User: What is this starting design, and how does it sit on its target, a DUF3575 domain-containing protein from a Gemmatimonadota bacterium?

Target: MALAAGVLAAPGASAQTAPQGVTELSAGAALAWSHRDLYAVELGAGRRSGQARLALAAAGGRLSDGWGGRVEARGQFVLLPFARVGLGWYGGMGAAWMGGAGQRGAVYLTALTGVEHAPGRPRGWFVEVGVGGGVRVSAGMRWRNFPNWWPQ

Starting binder: QIPPPIRGALRFFKFFFVFFLDLADDDDDDDDDVDDFIDEAFDATVLVVIFFFLPAALYYSPSERELIIDEIKKFLSEIYSIYLEKKERRR

This is the structural model for those sequences.
Amino acid sequence: MALAAGVLAAPGASAQTAPQGVTELSAGAALAWSHRDLYAVELGAGRRSGQARLALAAAGGRLSDGWGGRVEARGQFVLLPFARVGLGWYGGMGAAWMGGAGQRGAVYLTALTGVEHAPGRPRGWFVEVGVGGGVRVSAGMRWRNFPNWWPQ
Amino acid sequence: QIPPPIRGALRFFKFFFVFFLDLADDDDDDDDDVDDFIDEAFDATVLVVIFFFLPAALYYSPSERELIIDEIKKFLSEIYSIYLEKKERRR
């Protein structure tokens, strides 16, 4: 079976301090369904300090009857922000606007939870579910800008 | 004695809840949409507790978990009190 569970820390990282701020970008797909279904590409940007993250996400794509878009501001808390293996769970709250052709947009509040791969590494996938004004599922990749001294 | 990350998270989400309620106060209408917004903010906060804070407590030792659950109860009581106060003012 599996040998010793290794924490694969890079050499020279034995006396680490946590990075003060990490800028993140994300790209992926979003599905949102309520009265109308949205199939979209989602792009996001965020900044986190320790466990707290503020993020903005914009999605554009297809409603069931035309073009649609969604913008969301999210406040998130990442439980294991510097884990280099495994999954990092996070939760958050947000405010979203969704609109499209032939309709006026509305703002609504959301709650979200998700997992992301290895939040302490420069790249990782994510899967996220949000509720509020309907249900949203997003998945994609997240790119994280750590200082050069942080193990890659 | 509760883990600092959990205390920080509770303060973080309390701040967002209060911030959303303050936004509702900036619209000084008797609009039913404002009442729905206040309800949405409360519901979103409860969902964060259910889907984030309760599972997160499972990462901690049984003694720490008990402390975390007690703090979550206090948090929910505070949020509910603020929610009720906001609803009373709009009557």

Model: It is a 91-residue minibinder whose first two helices lie across the target's strands, covering glycines and hydrophobic residues such as Phe77, Met93 and Leu109. All structures and outcomes here are computed, not measured.

User: Binder Phe13 rests on target Phe77 and Gly91 through Met93, and binder Phe51 on target Thr113. Would p.Phe13His + p.Phe51Leu help or hurt?

Model: Hurt, by prediction. The mutant has no reliable pose. Histidine may be too polar for that patch, but the changes can't be judged separately.

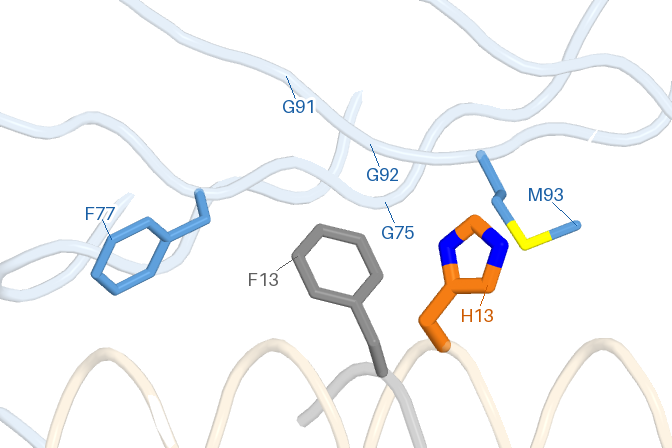
The p.Phe13His site near target Phe77 and Met93, with the old side chain gray, the new orange and target residues blue. Only one of the repeated predictions is pictured each time, with dashes for its possible hydrogen bonds; the discussion ignores those that don't recur across predictions.

User: Binder Phe12 covers target Ala52, Gly75, Gln76 and Phe77. Does p.Phe12His weaken or strengthen the association?

Model: It is predicted to weaken it, leaving the pose uncertain. A smaller, polar ring probably covers this surface less well.

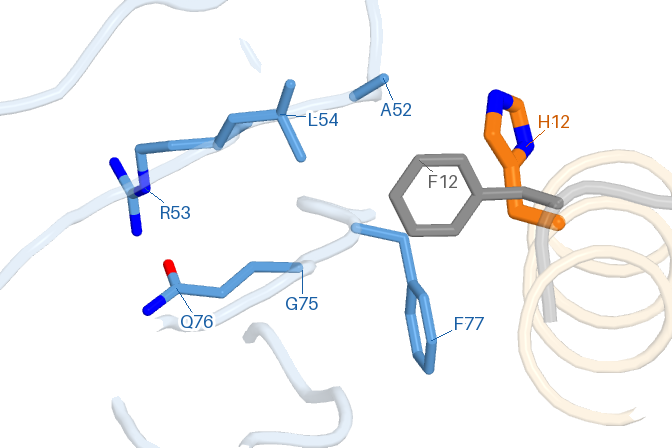
The p.Phe12His site with target Ala52, Gly75, Gln76 and Phe77.

User: Binder Ala41 and Thr45 graze target Met93, and Ala41 also Leu109. Would swapping the incumbent, our best so far, for p.Ala41Phe + p.Thr45Asp improve our hit?

Model: No, a predicted setback, without a dependable pose. Added bulk or a charge beside the methionine could be responsible.

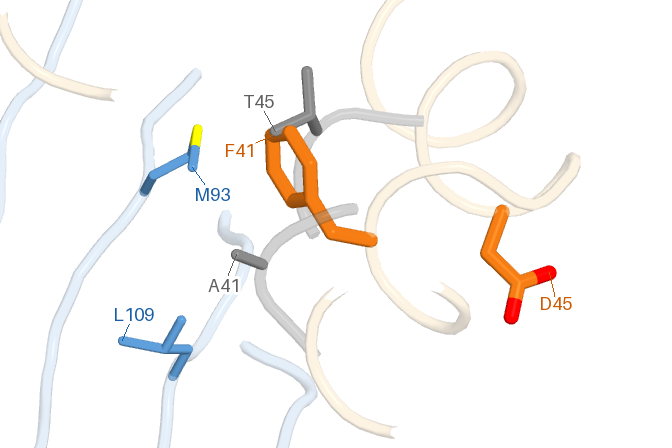
The p.Ala41Phe + p.Thr45Asp mutant laid onto the earlier pose, by target Met93 and Leu109.

User: Binder Phe16 lies on target Gly75, while binder Ala56 brushes target Leu79. If built, would p.Phe16Trp + p.Ala56Trp beat the incumbent?

Model: Probably not; it is expected to fall short, and its placement is unclear. Either tryptophan might crowd the interface.

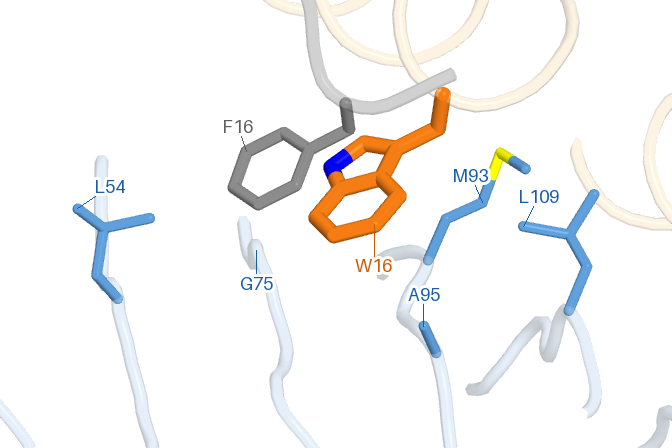
The p.Phe16Trp site with target Leu54, Gly75 and Met93.

User: Is p.Phe12Arg, replacing the ring over target Gly75 and Phe77, an improvement?

Model: No, a computed step backward, with no trustworthy pose. A flexible, charged chain seems a poor substitute for a flat hydrophobic ring.

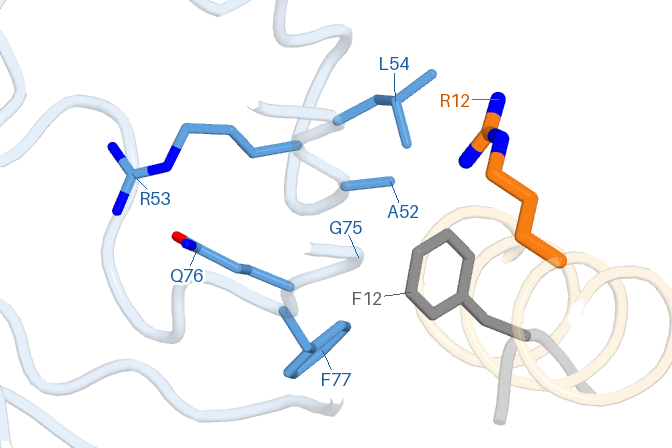
The p.Phe12Arg site with target Ala52, Gly75 and Phe77.

User: Binder Phe52 sits against target Tyr90 and Gly91. Is binding lower or higher after p.Phe52Arg?

Model: Lower, as modelled, and the pose is unresolved. Burying a charge on this nonpolar stretch is probably costly.

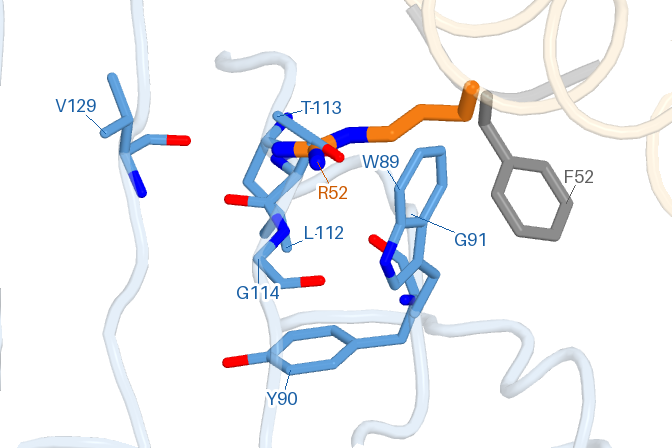
The p.Phe52Arg mutant laid onto the earlier pose, by target Trp89, Tyr90 and Gly91.

User: Binder Phe13 contacts target Phe77 and Met93, and binder Glu40 touches target Leu109 and hydrogen-bonds to its backbone. Would p.Phe13Asp + p.Glu40Arg help or hurt?

Model: Neither, really, in the prediction, so the starting design stays. Asp13 keeps only target Phe77, and Arg40 hardly reaches Leu109. Binder Phe12 loses target Gly75, but binder Pro5, Val48 and Phe51 gain contacts with target Gln51, Ala111 and Val131, respectively, which may compensate.

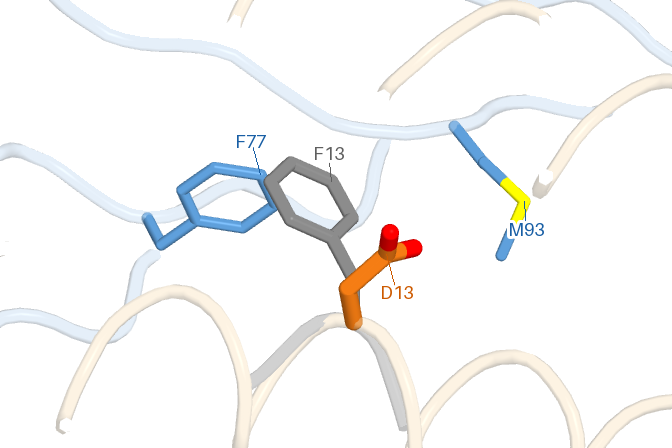
The p.Phe13Asp site by target Phe77 and Met93, with the old binder laid onto the new pose.

User: Does p.Phe16Leu, replacing the ring on target Gly75, weaken or strengthen the association?

Model: It strengthens the predicted association and becomes the incumbent. Leu16 keeps Gly75 and adds target Met93, which binder Ala44 now meets too. The smaller, branched side chain may let the helices settle closer.

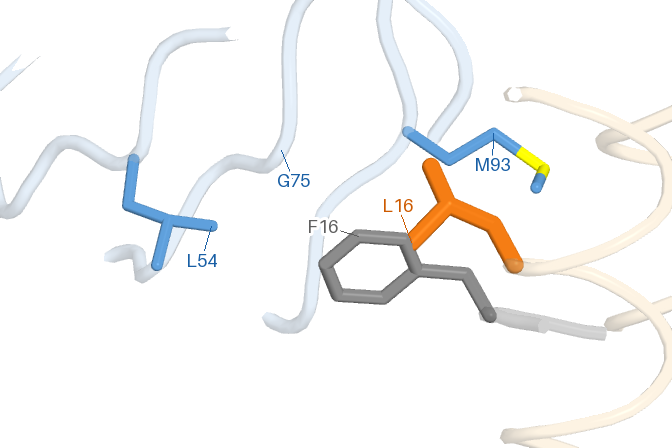
The p.Phe16Leu site with target Leu54, Gly75 and Met93.

User: In the incumbent, binder Phe51 leans on target Thr113 and makes a backbone hydrogen bond with it. Would switching to p.Phe51Gly improve our hit?

Model: Yes, a predicted improvement, and it is carried forward. Gly51 gives up the packing but retains the hydrogen bond. Glycine usually destabilizes helices, so perhaps relief from crowding outweighs that cost.

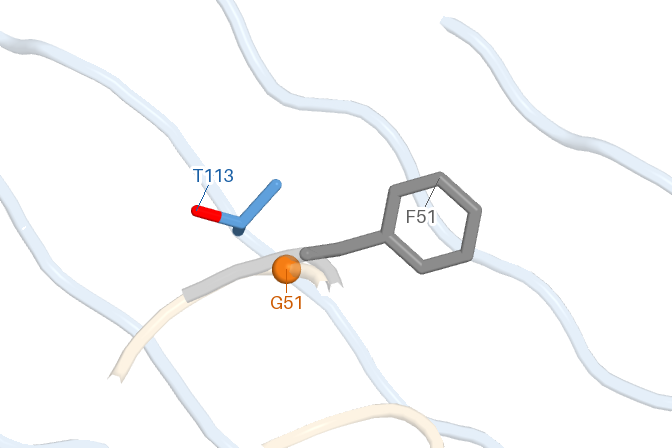
The p.Phe51Gly site with target Thr113.

User: Binder Glu40 now touches target Tyr108 as well as bonding to Leu109, and binder Ala44 meets target Met93. Would p.Glu40Gln + p.Ala44Trp, once built, beat the incumbent?

Model: Probably not; it is predicted to fall far short, with no credible pose. Tryptophan may not fit where alanine already touches, though neither change is isolated.

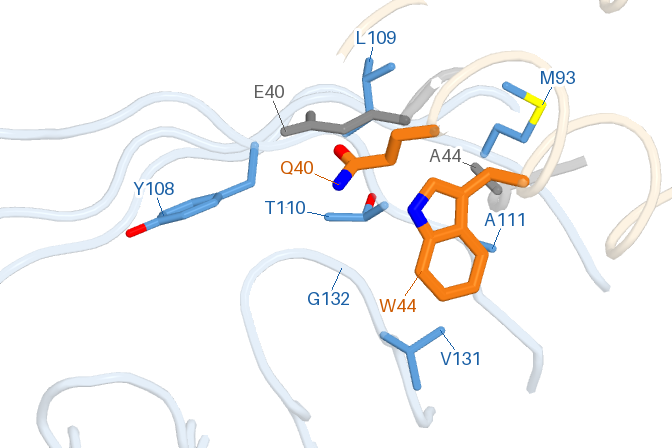
The p.Glu40Gln + p.Ala44Trp sites with target Met93, Tyr108 and Leu109.

User: Binder Gly8 only skims target Phe77. Is p.Gly8Ala an improvement?

Model: Yes, a computed improvement, making it the incumbent. Ala8 now packs against Phe77. Its methyl group probably fills a small gap, and alanine also favors a helix.

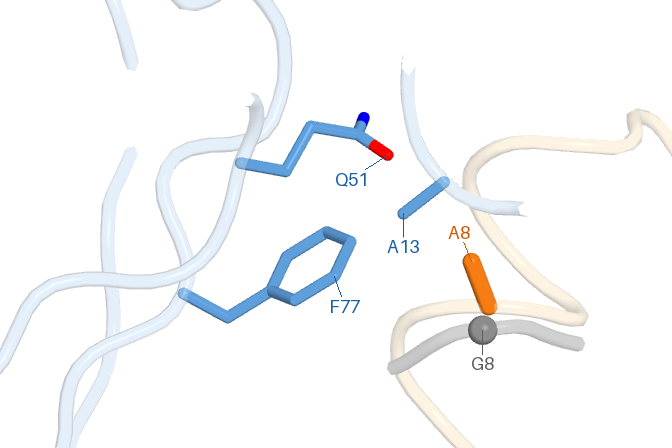
The p.Gly8Ala site with target Gln51 and Phe77.

User: Binder Phe53 and Lys73 have no lasting contact with the target. Is binding lower or higher after p.Phe53Ala + p.Lys73Pro?

Model: Higher, by prediction, so both are kept. Neither new residue makes steady contact either. Binder Thr45 gains target Met93 and binder Val48 gains target Gly91 and Gly92, while binder Phe13 loses Gly92 and Met93. The helices may have shifted, but neither change can take the credit alone.

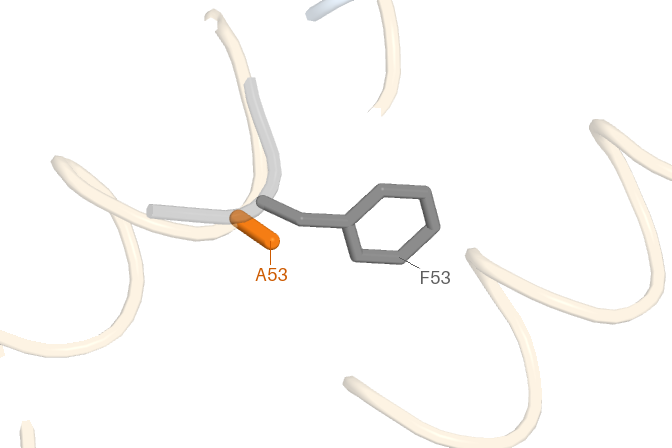
The p.Phe53Ala site, with no target residue close enough to draw.

User: Binder Glu40 hydrogen-bonds to target Leu109, and binder Gly51 to target Thr113. Would p.Glu40Ser + p.Gly51Pro help or hurt?

Model: Hurt, and badly, in the prediction. Ser40 and Pro51 still touch those partners, but both hydrogen bonds disappear. Binder Phe13 regains target Gly92, while binder Leu47 and Tyr59 lose target Val131 and Leu79. Proline may distort the second helix, though serine could contribute.

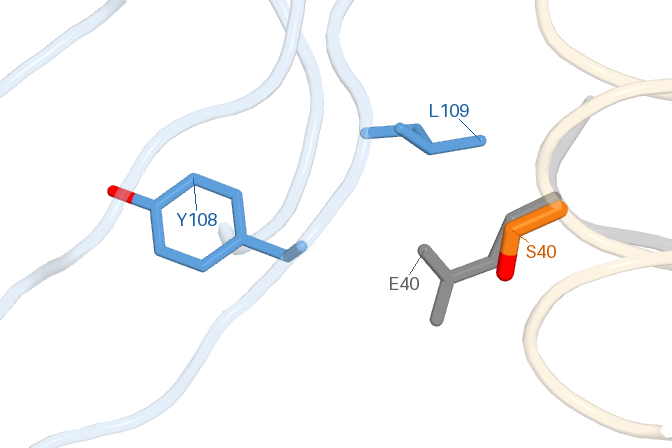
The p.Glu40Ser site with target Tyr108 and Leu109.

User: Binder Tyr83, in the third helix, has no steady partner on the target. Does p.Tyr83Ser weaken or strengthen the association?

Model: Neither, as modelled, and the incumbent stays. Ser83 is also clear of the target. Binder Glu40 loses its hold on target Leu109, suggesting that this contact is dispensable.

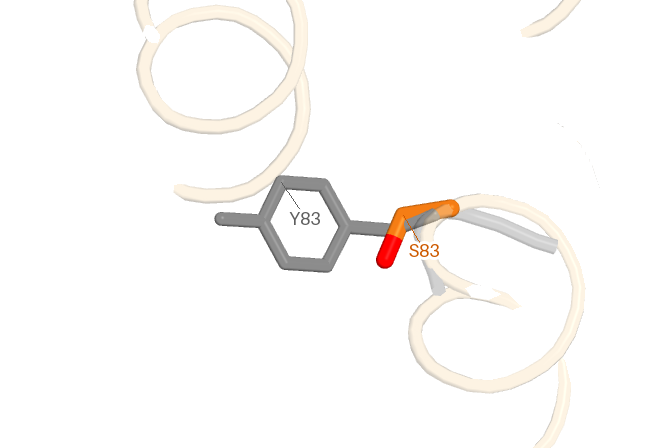
The p.Tyr83Ser site, with no target residue near enough to show.

User: Binder Phe52 now spans target Phe77, Leu79, Trp89, Tyr90 and Gly91. Would trading the incumbent for p.Phe52Leu improve our hit?

Model: No, a large predicted setback. Leu52 keeps those partners except Phe77. Elsewhere, binder Phe13 regains target Gly92 and Met93, and binder Tyr59 trades target Leu79 for Leu87, while binder Leu47 loses target Val131 and Glu40 its hydrogen bond. The site apparently needs the ring's reach as well as hydrophobicity.

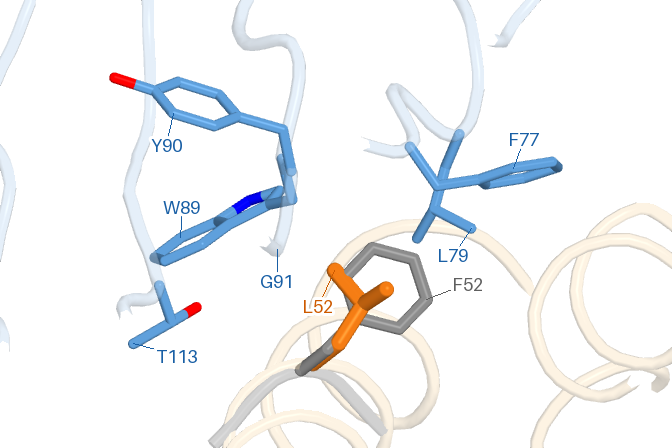
The p.Phe52Leu site with target Phe77, Leu79, Trp89, Tyr90 and Gly91.

User: Binder Phe17 just brushes target Met93. Assuming p.Phe17Leu were built, would it beat the incumbent?

Model: Probably not; it is expected to bind less well. Leu17 brushes Met93 much as before, so the contacts don't explain the loss.

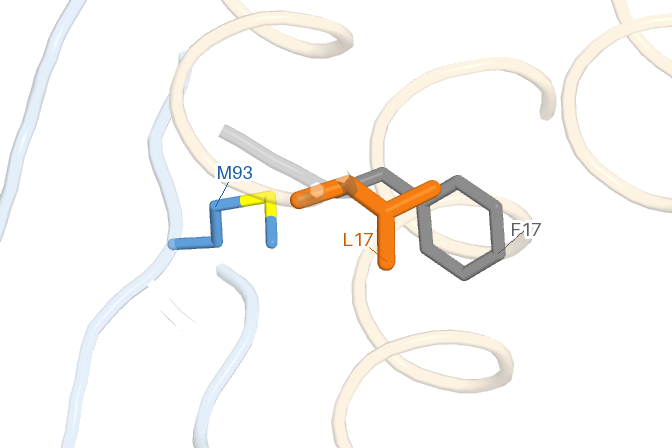
The p.Phe17Leu site with target Met93.

User: Binder Phe12 still covers target Ala52, Gly75, Gln76 and Phe77. Is p.Phe12Val an improvement?

Model: No, a big predicted step backward, with no convincing pose. Valine is hydrophobic but short and less suited to helices. Taken with histidine and arginine, this suggests a need for a broad, nonpolar ring.

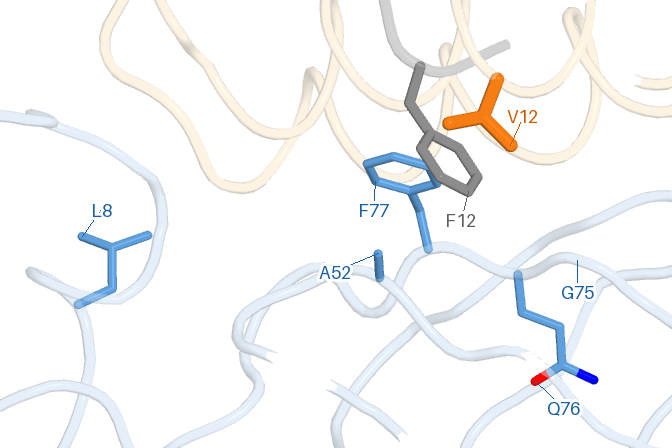
The p.Phe12Val site with target Ala52, Gly75, Gln76 and Phe77.

User: Which design comes out best, and what does this target want?

Model: The best carries p.Gly8Ala + p.Phe16Leu + p.Phe51Gly + p.Phe53Ala + p.Lys73Pro. It is predicted to bind far better than the start, with a confidently modelled interface.

Final binder: QIPPPIRAALRFFKFLFVFFLDLADDDDDDDDDVDDFIDEAFDATVLVVIGFALPAALYYSPSERELIIDEIPKFLSEIYSIYLEKKERRR

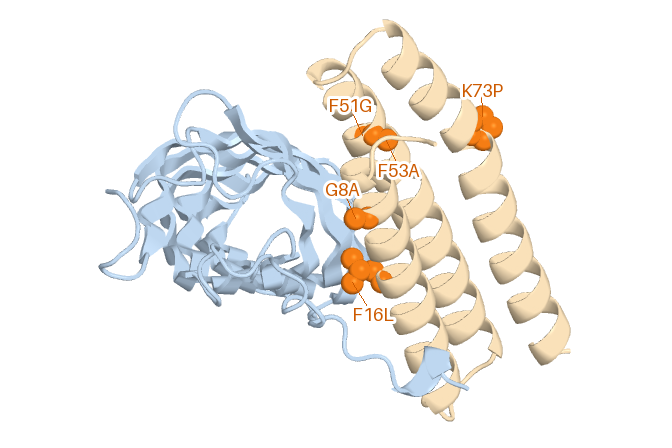
The final complex, with the target pale blue, the binder pale orange and side chains differing from the start as orange spheres.

The predictions favor phenylalanine at binder positions 12 and 52, over target Gly75 and Gly91, where the lack of side chains probably leaves room for flat rings. Both also reach target Phe77. Around them, the binder does better with alanine at 8 against target Phe77, leucine at 16 against target Gly75 and Met93, and glycine at 51 beside target Thr113. Binder Phe20, Phe37, Val48, Pro55 and Tyr59 extend the hydrophobic contact, though none is tested by substitution. Binder Phe17 is worth keeping, while Phe13 and Glu40 look more negotiable.

The predictions argue against polar, charged or smaller replacements for binder Phe12 and Phe52. More tentatively, since these come only in pairs, they disfavor bulky rings at binder positions 41, 44 and 56, tryptophan at 16, aspartate at 45 and proline at 51.